# Nanobody design against a Roadblock/LAMTOR2 protein

The starting design is a 126-residue nanobody set against a Roadblock/LAMTOR2 domain-containing protein from Methanomicrobiales, possibly just one domain of it. All structures and binding effects described here come from computer prediction, not from experiments.

Target: MTEKHPLREKIQGFIDEIMALEGVEACALVSRDGLVMGKCFEQHIPASTFAAMSATMLASSEASASIVHIKPPHVVLAEADNATILVMGAGSGALITSLLNVSADITSVKGQLTELARRIGEEV

Starting nanobody: QVQLQESGGGLVQAGGSLRLSCAASGNTNGVLFYGWYRQAPGKERELVASILRSGKTDYADSVKGRFTISRDNAKNTVYLQMNSLKPEDTAVYYCAADVSDGSDDSDDSDDPYLYWGQGTQVTVSS

Folding the sequences together gives this model.
Amino acid sequence: MTEKHPLREKIQGFIDEIMALEGVEACALVSRDGLVMGKCFEQHIPASTFAAMSATMLASSEASASIVHIKPPHVVLAEADNATILVMGAGSGALITSLLNVSADITSVKGQLTELARRIGEEV
Amino acid sequence: QVQLQESGGGLVQAGGSLRLSCAASGNTNGVLFYGWYRQAPGKERELVASILRSGKTDYADSVKGRFTISRDNAKNTVYLQMNSLKPEDTAVYYCAADVSDGSDDSDDSDDPYLYWGQGTQVTVSS
Repeated sequence: MTEKHPLREKIQGFIDEIMALEGVEACALVSRDGLVMGKCFEQHIPASTFAAMSATMLASSEASASIVHIKPPHVVLAEADNATILVMGAGSGALITSLLNVSADITSVKGQLTELARRIGEEV
Repeated sequence: QVQLQESGGGLVQAGGSLRLSCAASGNTNGVLFYGWYRQAPGKERELVASILRSGKTDYADSVKGRFTISRDNAKNTVYLQMNSLKPEDTAVYYCAADVSDGSDDSDDSDDPYLYWGQGTQVTVSS
């Protein structure tokens, strides 16, 4: 018999909130060491690999910030011609990674994800 | 696949202590969190304590301050230290593991990857 852990229901709720933001095409909640905790992606995308790479993106940006004596970055953006990857820490245990389409208001999505990341960090 | 084996249950007098162990084997590197659940006769199974990959712990209100969940990553073993036991703690205790799904399936279509042990009986007599 399979029963869901209550945190699993919260994770799904967080994924639903991220996907409701205008311009978000895909997302995952990822442990800092790169494991998928929850996701919403098209089936052809290898979510586990993307999660690991997103964790590396955030860790590398934090290391770079430390080298130049600034506070750890709040967000990492990888802007391509046709989409943006947005990675954001969610407490000490997790991160959000998301794929934004060209119509997304990056500033608005960042603001809303910042509030959500704080809530996620309290739970994971 | 993750396999879980509980041990350490038994009969104890009220006010006593027990330590349950849950030995995990298989693909344990993907475990996001472990939990201890319990089920008393005629009642629904309830989450008692959980420990996340980050190390964060959480407890049901009924056991806060009396029970402590911990793990030893070198031994792939999760423990539940149960102190100040009460007759209402009598139940079958189950270890469970929630495992990261690296598949590309939608979250709405996924069954949770929650693996269960066989359970160990804890009986607290007055």

Residues are numbered sequentially along each chain, not by an antibody scheme.

In CDR1, binder L32 rests on target L35 and M37, and binder F33 on target H5 and L7. Framework L47 and CDR2 residues S50, L52 and K56 lie along the target's H5–L7 stretch and C-terminus, while binder R53 forms a salt bridge with target D33. The long, acidic CDR3 pairs D98 with target R8 and D101 with target K39, and its S100 hydrogen-bonds to the backbone of target V36.

Each step mutates the current lead, initially the starting design, and is compared with it.

## 1. S103D

S103D leaves predicted binding about the same, and the lead is unchanged. The CDR3 serine makes a backbone hydrogen bond to target K39, whereas the aspartate lies against target P46 and hydrogen-bonds to S48. Binder D101 loses its salt bridge to K39, and binder V99 gains a backbone hydrogen bond to target R8. These polar contacts seem to be interchangeable.

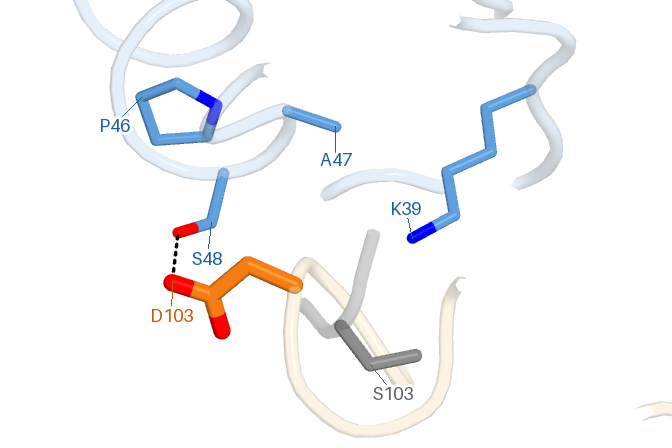
S103D beside target K39, P46, A47 and S48, with the old side chain gray, the new one orange and target residues blue. The close-ups each come from a single predicted structure, whose polar contacts are dashed; the text goes by what most predictions agree on, which may be fewer bonds.

## 2. D104E

With D104E, the modelled interface neither improves nor deteriorates, so D104 stays. The aspartate touches target Q43 in a loop; the glutamate, longer by one methylene, instead hydrogen-bonds to helical T49. The charge is preserved, and the new partner brings no evident advantage.

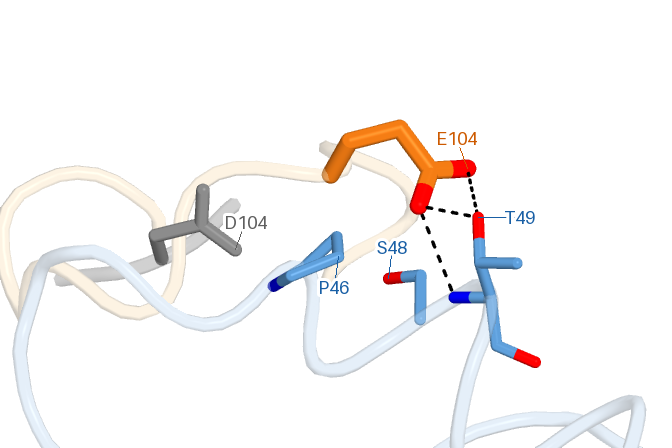
D104E near target P46, S48 and T49, with the old binder laid onto the new pose.

## 3. L32R and D108Y

Together, L32R and D108Y make a far poorer predicted binder and are discarded. Binder L32 normally sits on target L35 and M37, while D108 in CDR3 has no consistent partner. The mutant cannot be placed on the target with confidence. A charged arginine would plausibly suit that hydrophobic patch badly, but the tyrosine may also contribute.

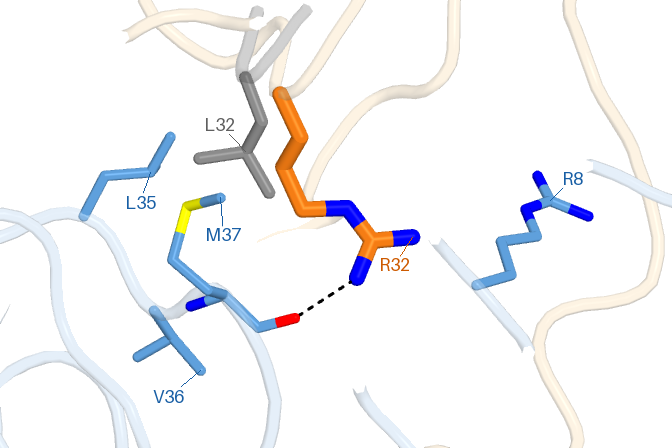
L32R with target R8, L35, V36 and M37.

## 4. R53N

Predicted binding holds steady with R53N, which is not adopted. The CDR2 arginine forms a salt bridge with target D33 and leans on L35. Asparagine retains only a hydrogen bond to D33, and binder S106 picks up one to the backbone of target F41. The charge pair appears dispensable, perhaps because water competes for it.

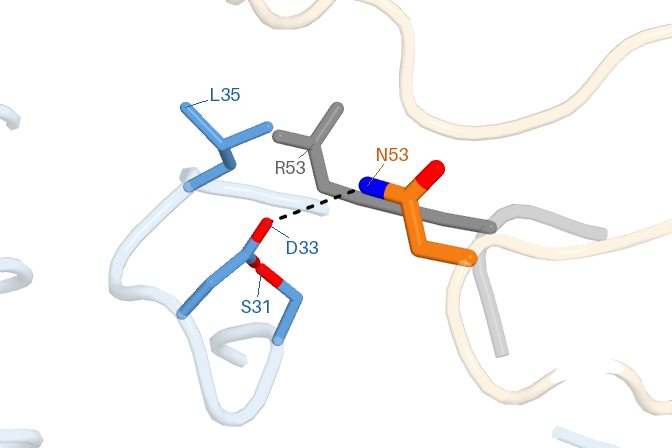
R53N with target S31, D33 and L35.

## 5. L32F and L114Y

The modelled interface deteriorates sharply with L32F and L114Y, and neither is kept. In the lead, binder L32 covers target L35 and M37, and L114 in CDR3 lies on target E3 and K4. With aromatic rings at both positions, no reliable pose emerges. A ring may fit poorly where L32 sits, although this step, like step 3, does not test that position alone.

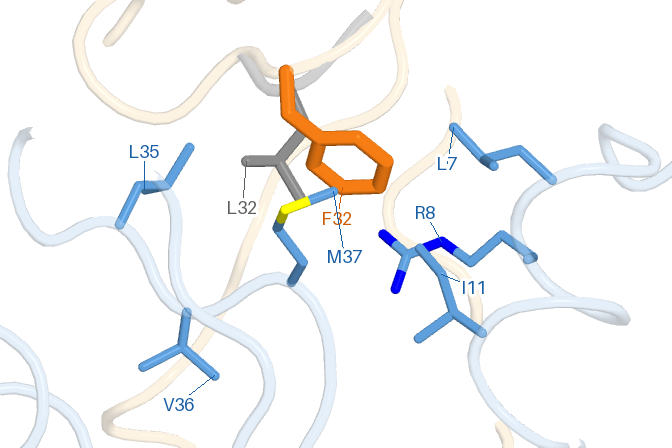
L32F among target L7, R8, I11, L35, V36 and M37.

## 6. D111S and L114E

D111S with L114E gives a better predicted binder, which becomes the current lead. CDR3 position 111 has no lasting target contact as either residue. Binder L114 lies against target E3 and K4, whereas the glutamate only grazes K4 and H5. Binder V99 gains a backbone hydrogen bond to target R8, but that also appears in step 1 without benefit.

The contacts do not readily explain the gain. Glutamate may suit the polar surroundings of target K4, or serine may ease charge crowding within CDR3; the two effects cannot be separated.

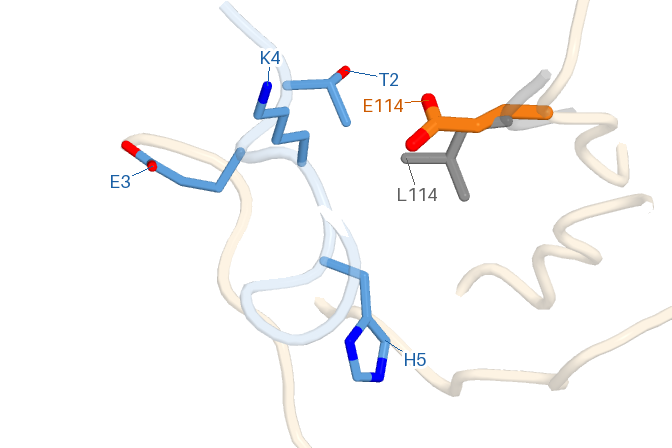
L114E next to target T2, E3, K4 and H5.

## 7. D98L

The D98L mutant is a poorer predicted binder and is dropped. Leucine gives up the aspartate's salt bridge with target R8 for packing against H5, L7 and R8. Binder L47 and S50 lose contact with target H5, while binder D104 gains contacts at target S48 and T49. Nonpolar packing apparently cannot stand in for the charge pair.

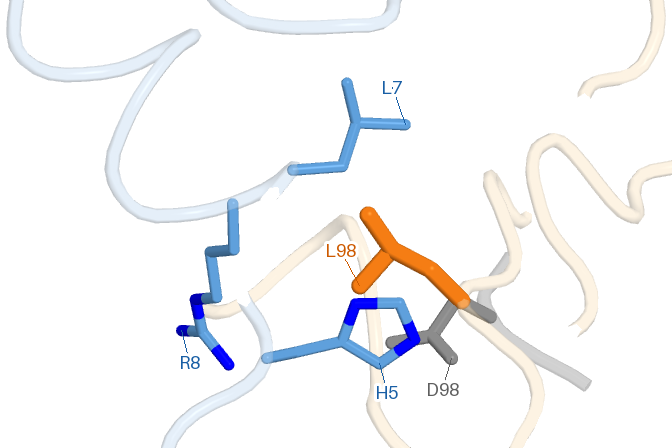
D98L facing target H5, L7 and R8.

## 8. S109P

S109P makes no real difference to predicted binding, and S109 remains. Neither serine nor proline engages the target consistently from this part of CDR3. Proline restricts the backbone, but any stiffening here seems to matter little.

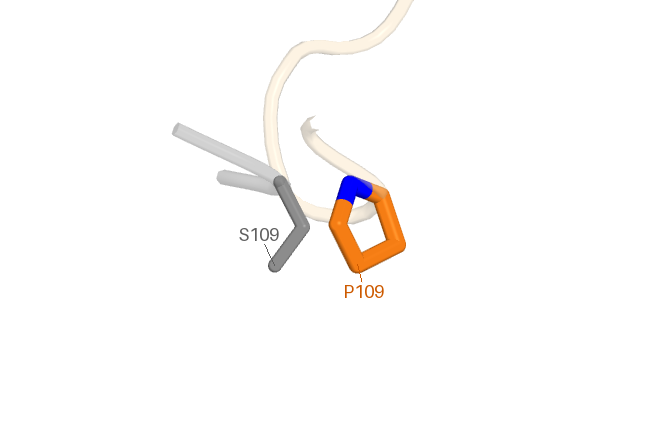
S109P, with no target residue close enough to be drawn.

## 9. F33W

The modelled interface improves with F33W, and the mutant takes over as the current lead. By this point the CDR1 phenylalanine contacts target H5, L7 and R8. Tryptophan keeps all of these and also reaches I11, one helical turn beyond L7 and R8. Its larger ring probably covers more of the helix's hydrophobic face without sacrificing the existing fit.

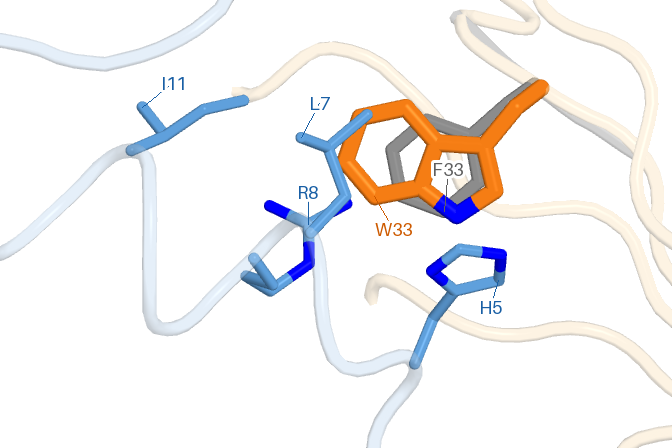
F33W against target H5, L7, R8 and I11.

## 10. D110V

Swapping in valine with D110V yields a comparable predicted binder, so the lead stands. The CDR3 aspartate has no regular partner, and the valine only brushes target M37 and G38. Backbone hydrogen bonding to target R8 passes from binder V99 to P112. Such glancing contact probably buries too little surface to help.

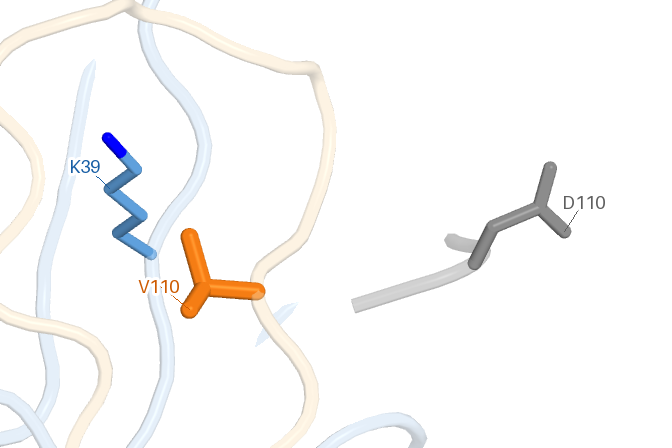
D110V near target K39, with the old binder laid onto the new pose.

## 11. K56L and D98M

Combining K56L and D98M produces a much poorer predicted binder, and both are set aside. In CDR2, K56 hydrogen-bonds to the backbone of target E122 and lies on E123; leucine simply rests on E123 and V124. Methionine at binder position 98 touches target R8 but cannot form a salt bridge. The hydrogen bonds from binder S50 to target H5 and from binder V99 to R8 also disappear.

Losing the charge pair is a likely cause, given step 7, but the share due to K56L is unknown.

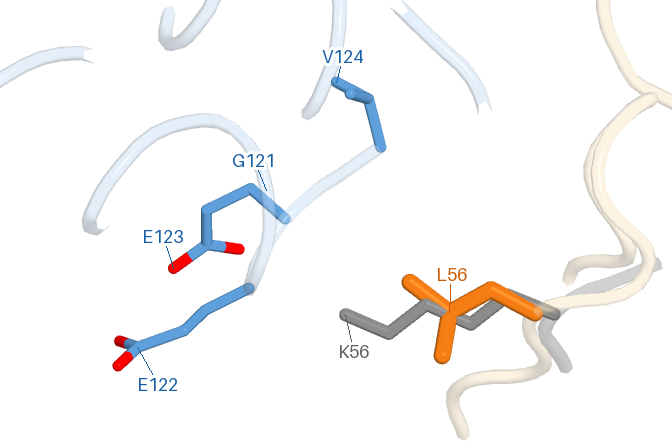
K56L alongside target G121, E122, E123 and V124.

## 12. L52M

The modelled interface is about as good with L52M as without it, and leucine is retained. Both side chains reach from CDR2 to target L7 and V124, suggesting that either flexible or branched hydrophobic residues can serve. Elsewhere, binder S103 moves its backbone hydrogen bond from target K39 to S48, and framework E44 meets target M1, with no net gain.

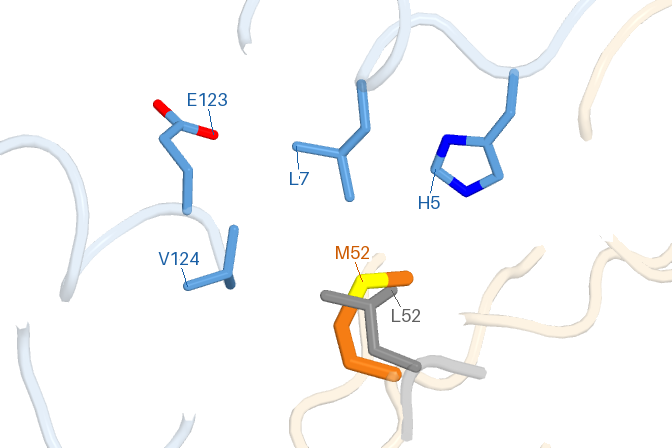
L52M with target H5, L7, E123 and V124.

## 13. S100I

Predicted binding falls steeply with S100I, which is not carried forward. The small CDR3 serine nestles against target L35 and hydrogen-bonds to the V36 backbone. With isoleucine, the pose is too uncertain to read contacts from. Although L35 is hydrophobic, there may be too little room beside it for a larger side chain.

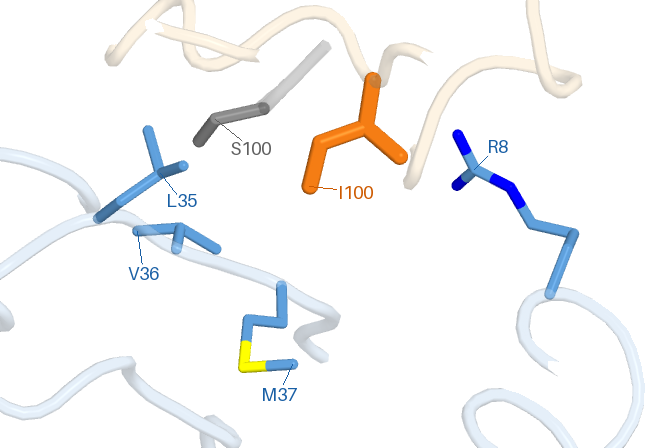
S100I with target R8, L35, V36 and M37.

## 14. R53G

R53G is neither a better nor a poorer predicted binder, and the lead keeps R53. Glycine forfeits the salt bridge to target D33 and the packing on D33 and L35, while binder D104 gains a hydrogen bond to the backbone of target S48. Together with step 4, this suggests that the arginine contributes little despite its contacts.

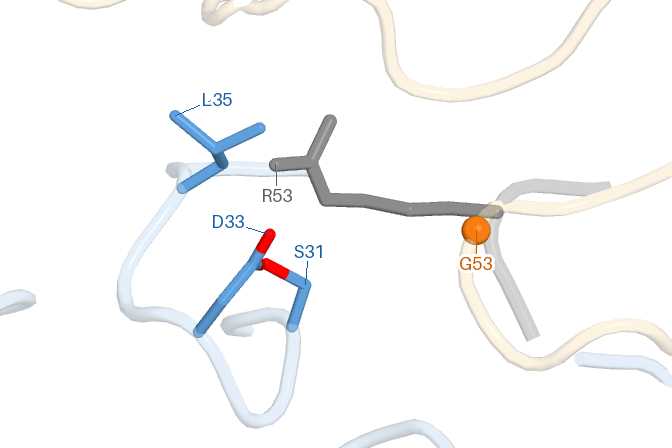
R53G near target S31, D33 and L35.

## 15. P112L

P112L improves the modelled interface and enters the current lead. The CDR3 proline has no stable contact, whereas leucine packs against target R8 and M37 and makes a backbone hydrogen bond to R8. The loop's other bonds rearrange: binder D101 and D104 gain hydrogen bonds to target S48, while V99, G102 and S103 lose backbone bonds to target R8, S48 and K39, respectively.

Proline makes a backbone bond to R8 in step 10 without benefit, so the likelier source of the gain is leucine's nonpolar packing, perhaps helped by the loop's adjustment.

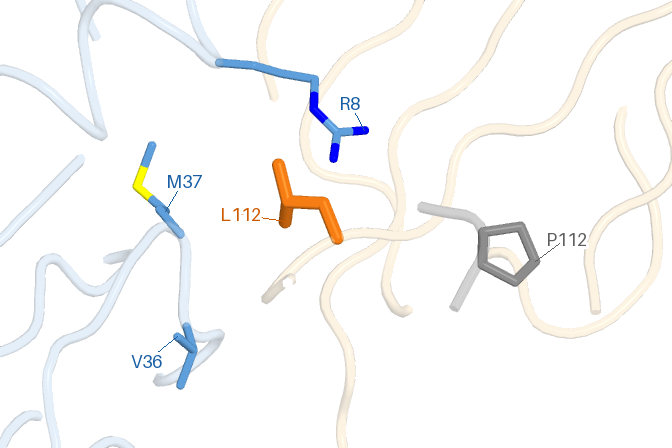
P112L with target R8, V36 and M37, the old binder laid onto the new pose.

## 16. S100R

With S100R, the modelled interface deteriorates greatly, so serine stays. Arginine still touches target L35 and hydrogen-bonds to the V36 backbone, and it adds packing on V36. However, binder W33 loses target I11, and framework Y37 and L47 lose their contacts with target H5, which binder D98 now engages. As with isoleucine, bulk is the likely problem, here apparently shifting the nanobody away from its other contacts.

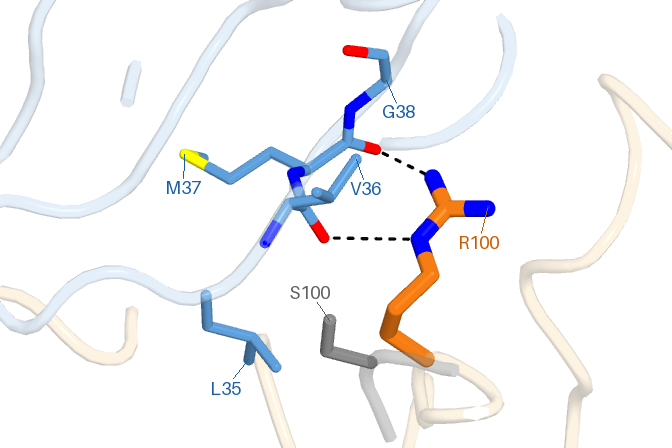
S100R against target L35, V36, M37 and G38.

## 17. D98S

D98S is a far poorer predicted binder and is not retained. Serine hydrogen-bonds to target H5 in place of the salt bridge with R8. Binder W33 loses target I11 and picks up P6, while framework Y37 and L47 lose H5. Every replacement tried at position 98 removes the negative charge and fares worse, which suggests that the pairing with R8 holds the surrounding interface in register.

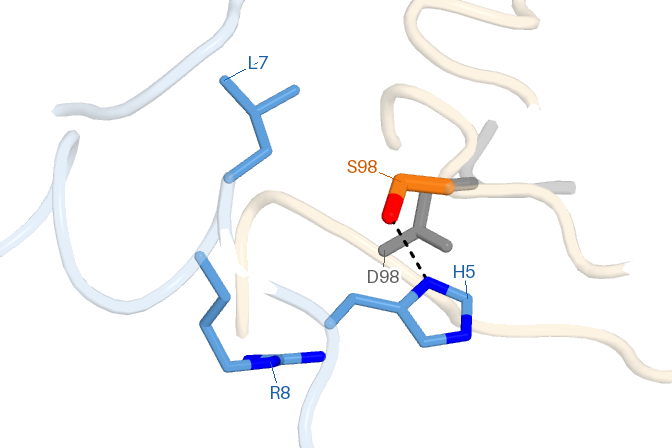
D98S with target H5, L7 and R8.

## Final design

The best design overall comes from step 15 and carries F33W, D111S, P112L and L114E. It is a far better predicted binder than the starting nanobody, and its interface is modelled with confidence.

Final nanobody: QVQLQESGGGLVQAGGSLRLSCAASGNTNGVLWYGWYRQAPGKERELVASILRSGKTDYADSVKGRFTISRDNAKNTVYLQMNSLKPEDTAVYYCAADVSDGSDDSDDSDSLYEYWGQGTQVTVSS

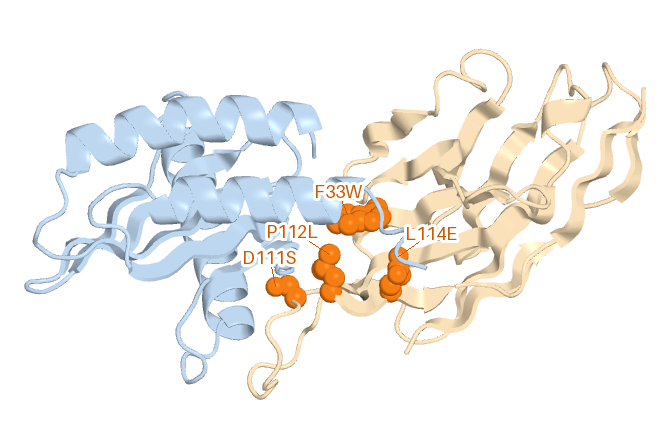
The final complex, with the target pale blue, the binder pale orange and side chains that differ from the start as orange spheres.

## What this target wants from a binder

The predictions favor a binder centered on the target's H5–I11 stretch and neighboring L35–M37 patch. The key binder residues appear to be an acidic D98 paired with target R8, a small S100 bonded to the V36 backbone, a large aromatic W33 spanning target H5, L7 and I11, and a hydrophobic L112 against target R8 and M37. Binder L32 is best left on target L35 and M37, though its replacements are tested only in pairs. Binder Y37, L47 and S50 add contacts around target H5, and leucine or methionine suits binder position 52.

The modelled interface tolerates the changes tried at binder positions 53, 103, 104, 109 and 110, and trading polar contacts there brings no predicted gain. S111 and E114 are favored as a pair. The predictions argue against removing the charge at position 98 or enlarging position 100, even when the substitute makes new contacts of its own.